# Nanobody mutations at the surface of a cupin domain

The site on this target, a cupin type-2 domain-containing protein from unclassified Acidobacteriota, mixes nonpolar side chains with acids and bases. A binder has to cover the nonpolar surface while accommodating charges of both signs. All structures and outcomes described here came from computation and remain untested predictions.

Target sequence: MMLLMRIDRWDVRRDGPLSEAALQRKLQALGYQVTARTYSSGSASPTCTDSKERIEAVVHGLVKVSIDGEAAILTAGDVVYVPRGAVRRVEVVGTNSAHCLEAVYQTDEDEVA

Starting nanobody (VHH): DVQLVESGGGLVQAGGSLGLSCAASGTKIALADMGWYRQAPGKQREMVATSDIFIRTTYADSAKGRFTISRDNAKNTVYLQMNSLKPEDTAVYYCNYRKPVTVSGSVDYWGQGTQVTVSS

Here is the predicted structure of the unmutated complex.
Amino acid sequence: MMLLMRIDRWDVRRDGPLSEAALQRKLQALGYQVTARTYSSGSASPTCTDSKERIEAVVHGLVKVSIDGEAAILTAGDVVYVPRGAVRRVEVVGTNSAHCLEAVYQTDEDEVA
Amino acid sequence: DVQLVESGGGLVQAGGSLGLSCAASGTKIALADMGWYRQAPGKQREMVATSDIFIRTTYADSAKGRFTISRDNAKNTVYLQMNSLKPEDTAVYYCNYRKPVTVSGSVDYWGQGTQVTVSS
Repeated sequence: MMLLMRIDRWDVRRDGPLSEAALQRKLQALGYQVTARTYSSGSASPTCTDSKERIEAVVHGLVKVSIDGEAAILTAGDVVYVPRGAVRRVEVVGTNSAHCLEAVYQTDEDEVA
Repeated sequence: DVQLVESGGGLVQAGGSLGLSCAASGTKIALADMGWYRQAPGKQREMVATSDIFIRTTYADSAKGRFTISRDNAKNTVYLQMNSLKPEDTAVYYCNYRKPVTVSGSVDYWGQGTQVTVSS
């Protein structure tokens, strides 16, 4: 069943071997500023709303991402788009930590200043 | 306001090639799905090729293998390379910008179009 959330999955035949560096390069090539974040086992982000759209990408681990009442389980190589103003929550699934990349695009010309 | 300006159309002989460009202003294409659509006289507008925010591409069956969509987010421009052109490809080609605004919703913007004519 296909979820309504905008999710992209790494395909090694198309994208090559998955690695943090490879995933970071893909997001940077799209124009995003990328930062890494590790979520401890058993942790969850607060439910929040962000004024900027963003990409959440999983390098390793298993997370449940909830966006505007829709949820999906993401794992290594999965990338999800989070629209501006969406209500978002990230929860680590299972007993292992999750390592993710968060990508924010510079806003239009106004961000340059 | 978002504006899309297509260019590169013209008259070309069958079997030839043509490159279209769509320059966007008022927004960043890195934040949107981009696409090329076409409309021939008496027909409905149809999708030709799309490039989503993850730079994944989809092609209509009629374009697959002959057309290539690409984008340059730094130049805020999307391209359509058309090879092995046929008279059936004659149409006005439109650039489409689709901005996600919610998980399930979006808004569309369209360019004015550029005419492509393929003579036999």

Residues are numbered sequentially along each chain, not by an antibody scheme. At the start, the binder's CDR1 loop lay against target Arg6, Glu53 and Tyr105, CDR2 covered the region around target Asp8 and Val79, and CDR3 reached target Glu53, Asp68 and Tyr81. Each mutant was made from and compared with the baseline, the best design up to that point.

(1) Asp33→Ser + Phe54→His + Ser104→Ala made predicted binding much weaker. Binder Asp33 had formed a salt bridge with target Arg6, and binder Phe54 had rested on target Arg6, Asp8, Ile55 and Val79, while Ser104 had no consistent partner. The mutant could not be placed reliably. Losing both a charge and a nonpolar ring was a plausible cause, although their shares could not be separated.

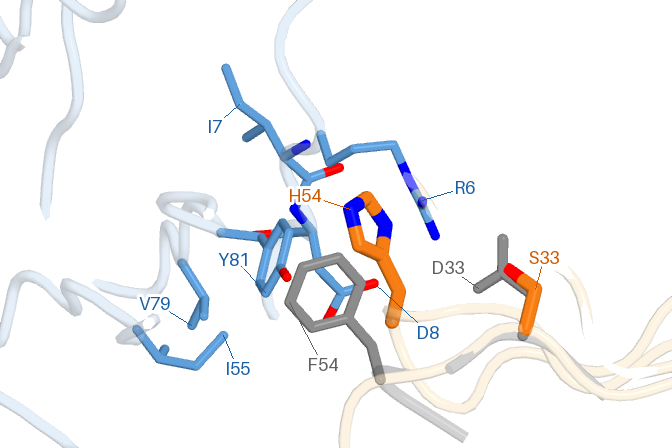
Phe54→His and Asp33→Ser laid onto the baseline pose, with old side chains in gray, new ones in orange and target residues, including Arg6, Asp8 and Val79, in blue. These views use one predicted model apiece and draw its polar contacts as dashes; the description keeps to bonds found in a majority of the models.

(2) With Ile53→Met + Phe54→Arg + Ile55→Val, predicted affinity was far lower. These consecutive CDR2 residues had formed a hydrophobic patch against target residues including Tyr81, Val79 and Leu30. No dependable pose emerged for the mutant. An arginine beside target Arg6 may have been repelled, but the flanking mutations could also have disturbed the fit.

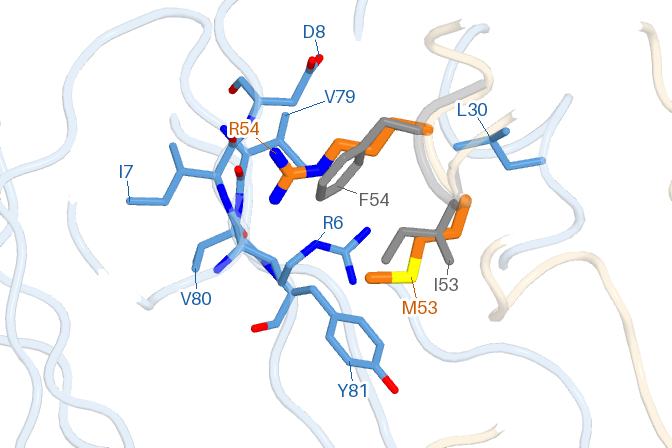
Phe54→Arg and Ile53→Met laid onto the baseline pose near target Arg6, Val79 and Tyr81.

(3) Ile55→Trp + Arg56→Met + Pro100→Val had a strongly negative predicted effect. Binder Arg56 had paired with target Asp8 and Asp15, which neutral methionine cannot do. The other mutations altered side chains resting on target Leu30 and Tyr81. The mutant's position was uncertain, and no single mutation could be blamed.

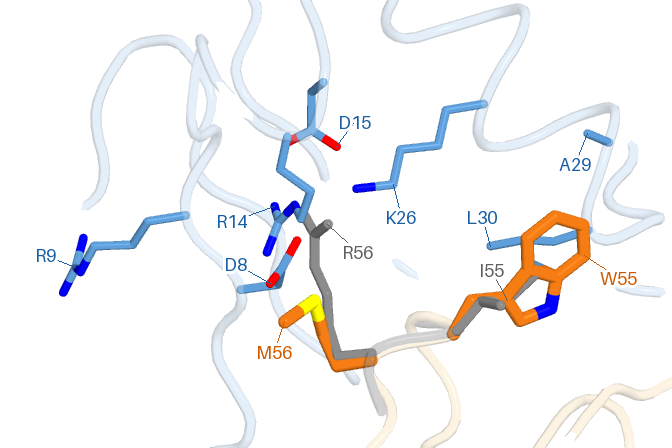
Arg56→Met and Ile55→Trp with target Asp8, Arg14, Asp15 and Leu30.

(4) Computed binding went down sharply with Asp33→Leu. Leucine is similar in shape to aspartate but offers no charge to target Arg6, the salt-bridge partner of this CDR1 position. This mutation alone left the binder without a well-defined pose, suggesting that the ion pair helped anchor it.

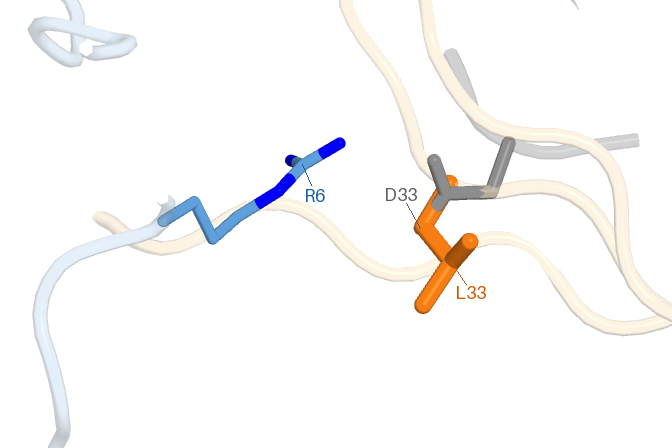
Asp33→Leu beside target Arg6.

(5) The Gly26→Ala mutant was expected to be a stronger binder and became the baseline. Neither residue at this CDR1 position made lasting contact with the target. In CDR3, however, binder Val103 gained packing against target Glu70, and binder Ser106 gained a hydrogen bond to target Arg6. Alanine may have restricted the backbone, but the contacts did not explain how the effect reached another loop.

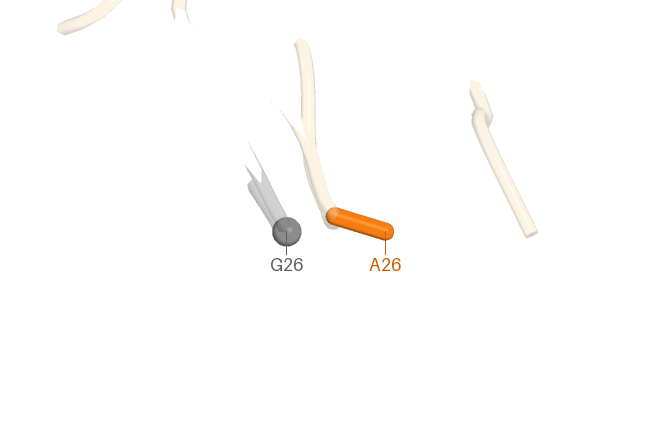
Gly26→Ala, with no target residue near enough to draw.

(6) Predicted binding was much weaker after Lys99→Asn. The long, positive lysine had reached from CDR3 to form a salt bridge with target Glu53. Asparagine is shorter and neutral, and no reliable complex was obtained with it. Either the charge or the reach of lysine could have mattered.

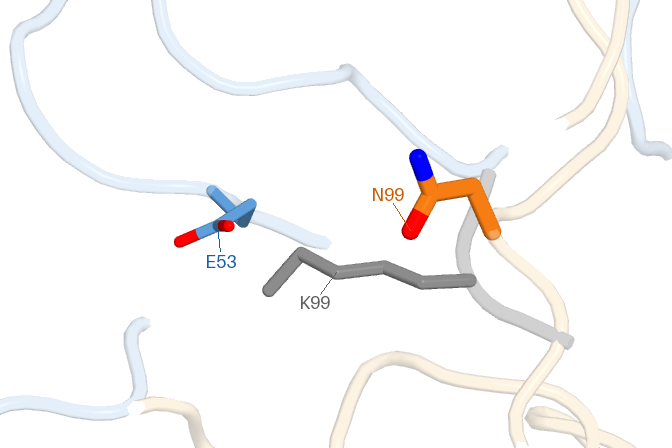
Lys99→Asn beside target Glu53.

(7) Arg56→Asp, a charge reversal in CDR2, gave far lower predicted affinity. Arginine had paired with target Asp8 and Asp15 while sitting near the like charges of target Arg14 and Lys26. Aspartate did the opposite, pairing with the bases and crowding the acids. Binder Asn73 gained a hydrogen bond to the backbone of target Leu30, but CDR3 lost contacts with target Arg6 and Glu70. The acids appeared to be the more valuable partners in this mixed patch.

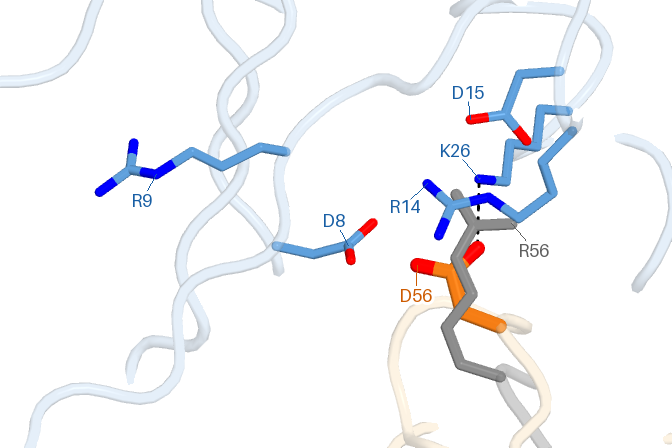
Arg56→Asp among target Asp8, Arg14, Asp15 and Lys26.

(8) Computed binding went up with Ser104→Trp, which joined Ala26 in the baseline. The small CDR3 serine had only grazed target Leu4, whereas tryptophan lay against target Met2 and Asp68. The broad ring apparently outweighed the losses elsewhere in the loop, where Pro100 and Ser106 released target Arg6 and Val103 left target Met5.

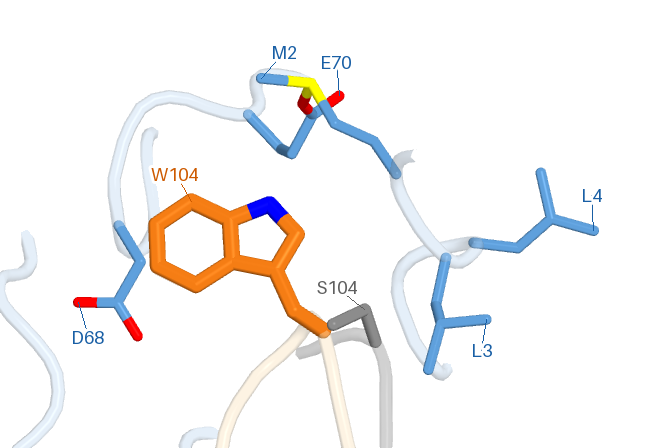
Ser104→Trp with target Met2, Leu4 and Asp68.

(9) The predicted effect of Phe54→Tyr was strongly negative. The CDR2 phenylalanine had nestled against target Arg6, Ile7, Asp8 and Val79, and adding just a hydroxyl left the pose unresolved. The space may have been too tight for the extra group, or the cost of stripping water from it too high.

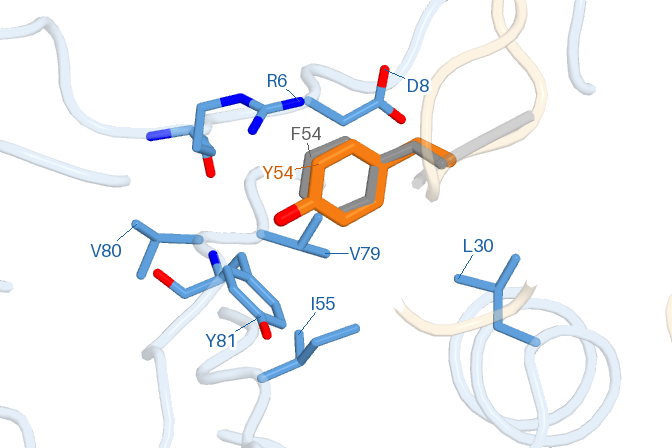
Phe54→Tyr laid onto the baseline pose near target Arg6, Asp8 and Val79.

(10) Arg98→Asn + Val103→Thr + Trp104→Arg, all in CDR3, was expected to give a weaker binder. Position 98 had no regular partner before or after. Position 103 gave up its packing against target Ile67 and only brushed target Leu3 and Asp68, while Arg104 kept none of the tryptophan's contacts. Replacing nonpolar surface with polar groups probably loosened the loop's hold, though the individual effects were not resolved.

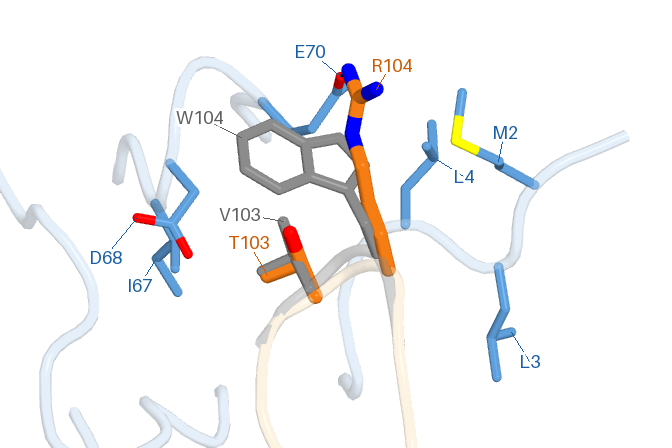
Val103→Thr and Trp104→Arg with target Met2, Leu3, Ile67 and Asp68.

(11) Pro100→Ile left predicted affinity about the same and was not carried forward. Isoleucine kept the proline's contact with target Tyr81 and added one with target Arg6. Neighboring binder Lys99 lost its salt bridge with target Glu53 but also escaped the like charge of target Arg84. These changes may have cancelled, so that salt bridge did not seem indispensable.

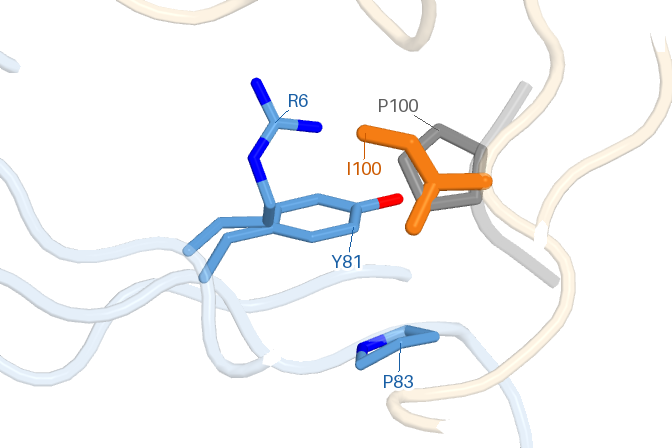
Pro100→Ile with target Arg6, Tyr81 and Pro83.

(12) For Ala26→Ile + Leu31→Phe + Asp33→Asn, all in CDR1, computed binding went down steeply. Position 26 stayed out of contact. Phe31 spread beyond the leucine's partners, target Glu53 and Tyr105, to others including Tyr32, Ile55 and Tyr81, and Asn33 held target Arg6 by a hydrogen bond in place of the salt bridge. The binder shifted, rearranging CDR2 contacts and bringing its Asp52 near the like charge of target Asp8. The wider packing evidently did not make up for the other changes.

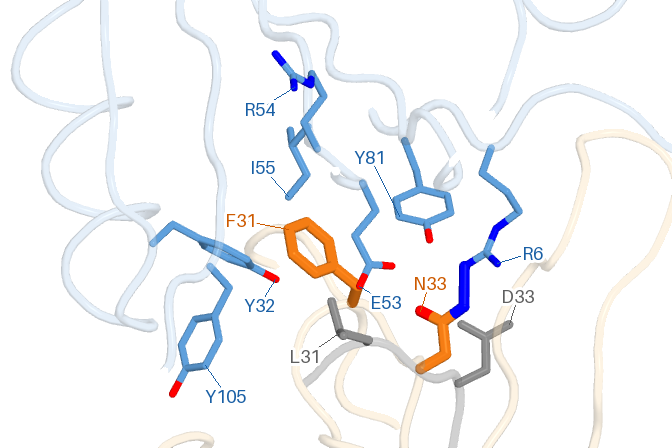
Leu31→Phe and Asp33→Asn with target Arg6, Tyr32, Glu53, Tyr81 and Tyr105.

(13) Val103→Thr on its own lowered predicted affinity. Threonine has the shape of valine with a hydroxyl replacing a methyl. It lost the packing against target Ile67 and only skimmed target Met1, although binder Thr102 gained contact with target Pro83. This suggested that position 103 needed nonpolar character, and that the same mutation had contributed to the decline in mutant 10.

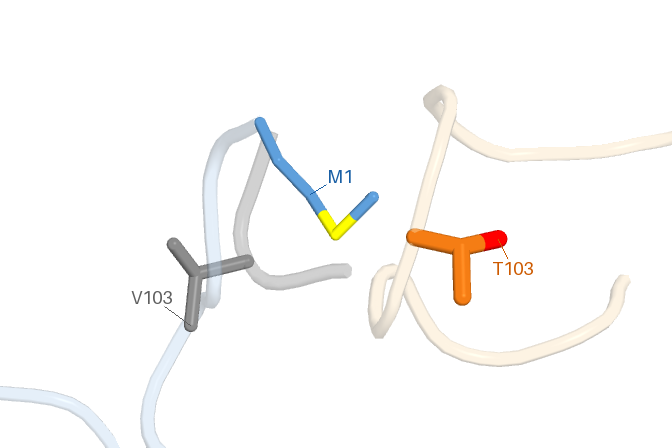
Val103→Thr near target Met1, with the baseline binder laid onto the mutant's pose.

(14) Pro100→Val + Trp104→Phe + Gly105→Phe made predicted binding stronger, and all three entered the baseline. Position 100 moved from target Tyr81 to target Leu4 and Arg6. The ring at 104 exchanged target Met2 and Asp68 for Met1, Leu3 and Glu70, while binder Phe105 lightly touched target Leu4. Binder Val103 gained a backbone-to-backbone hydrogen bond with target Leu4 and packing against target Met5. CDR3 thus seemed to fit the target's N-terminal segment better, a gain attributable only to the combination.

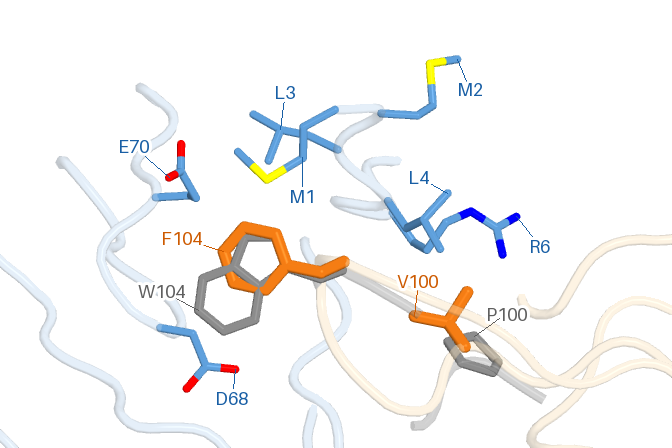
Trp104→Phe and Pro100→Val with target Met1, Leu3, Leu4, Arg6 and Glu70.

(15) The mutant Leu31→Pro + Phe54→Tyr + Ser106→Thr was expected to be a much weaker binder. Pro31 kept the leucine's partners and added target Tyr81, and Tyr54 hydrogen-bonded to the backbone of target Arg6 and Tyr81 but left Ile7. In CDR3, position 106 lost a marginal contact with target Leu4, Lys99 parted from target Glu53, and Val100 traded target Arg6 for Tyr81. Given mutant 9, the tyrosine was a likely contributor despite its new hydrogen bonds.

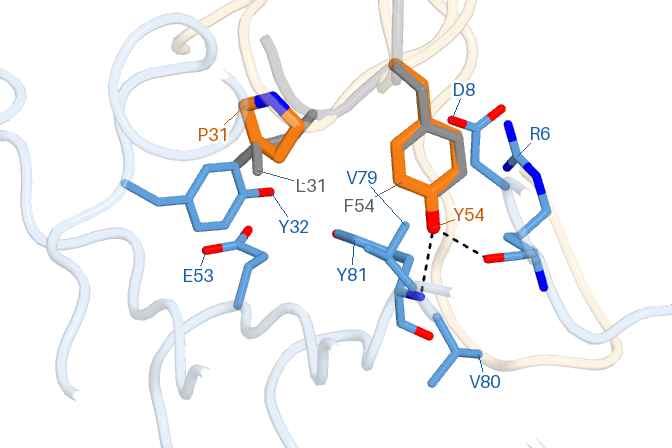
Phe54→Tyr and Leu31→Pro with target Arg6, Asp8, Glu53 and Tyr81.

(16) Val100→His had a negative predicted effect. Histidine stayed against target Arg6 but lost target Leu4, and binder Lys99 moved away from both target Glu53 and Arg84. Lys99 had done the same in mutant 11 without a net cost, so the likelier explanation was that a polar ring suited this position less well than an aliphatic side chain.

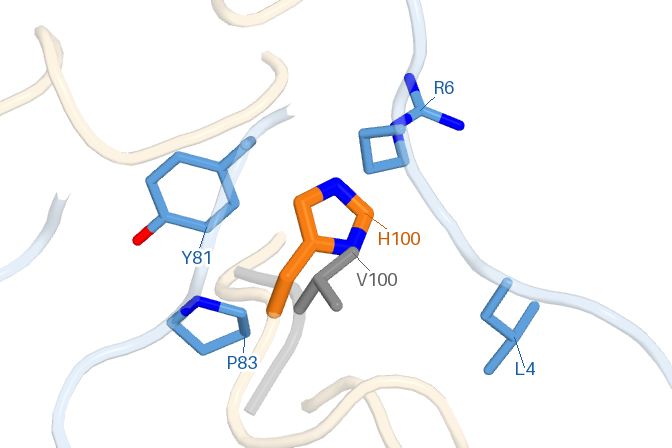
Val100→His with target Leu4, Arg6 and Tyr81.

(17) Predicted affinity was lower with Phe104→Leu. The ring had lain against target Met1, Leu3 and Glu70, whereas leucine found no stable partner. The backbone hydrogen bond from binder Val103 to target Leu4 and the salt bridge from binder Lys99 to target Glu53 also disappeared. Hydrophobicity alone seemed insufficient here, and a flat aromatic face may have helped seat the whole loop.

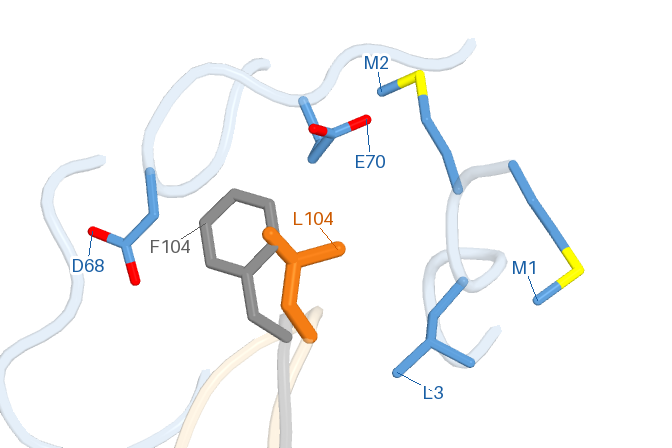
Phe104→Leu with target Met1, Leu3 and Glu70.

(18) Thr102→His sent computed binding far down. This CDR3 threonine had made only glancing contact with target Leu4, Asp68 and Pro83. Histidine made no persistent contact, and binder Val103 lost its packing against target Met5. These small changes did not account for so large an effect; threonine may have supported the shape of the loop.

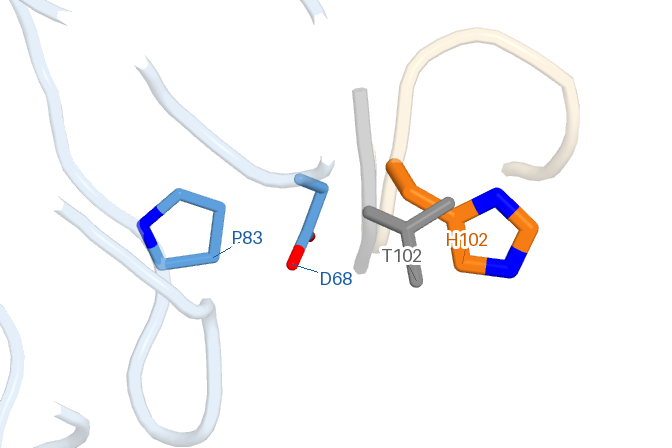
Thr102→His near target Asp68 and Pro83.

The best design overall was mutant 14, which differed from the start by Gly26→Ala + Pro100→Val + Ser104→Phe + Gly105→Phe. It was expected to be a much stronger binder than the starting nanobody, and its interface was modelled with confidence.

Final sequence: DVQLVESGGGLVQAGGSLGLSCAASATKIALADMGWYRQAPGKQREMVATSDIFIRTTYADSAKGRFTISRDNAKNTVYLQMNSLKPEDTAVYYCNYRKVVTVFFSVDYWGQGTQVTVSS

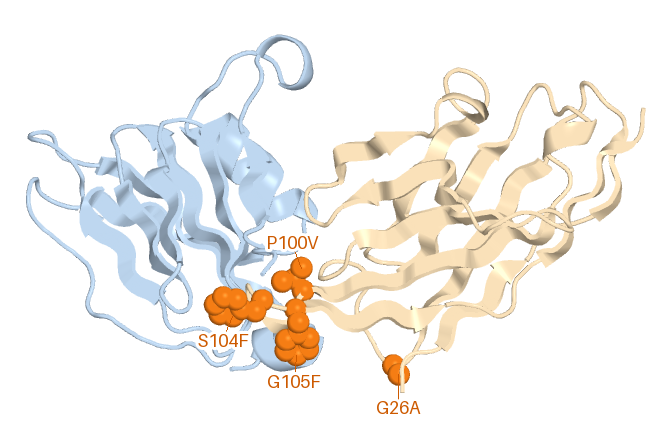
The final complex, with the target in pale blue, the binder in pale orange and the side chains that differ from the start as orange spheres.

The predictions favored a binder with matched charges around a nonpolar center. In the final design, binder Asp33 and Asp52 paired with target Arg6, binder Arg56 with target Asp8 and Asp15, and binder Lys99 with target Glu53. The center called for phenylalanine at binder position 54, against target Arg6, Ile7, Asp8 and Val79. Binder Ala30, Leu31, Ile53 and Ile55 added nonpolar packing, although none was tested alone.

Toward the target's N-terminal segment, the predictions favored an aliphatic residue at binder position 100, threonine over histidine at 102, nonpolar valine at 103 and an aromatic ring at 104. Away from the interface, they preferred alanine to glycine at 26. They disfavored neutralizing Asp33 or Lys99, reversing the charge of Arg56, and adding a hydroxyl at 54 or 103. Extra contacts were not enough in themselves: the gains in predicted binding came with a reworked CDR3 interface while the binder's charged residues and Phe54 were kept.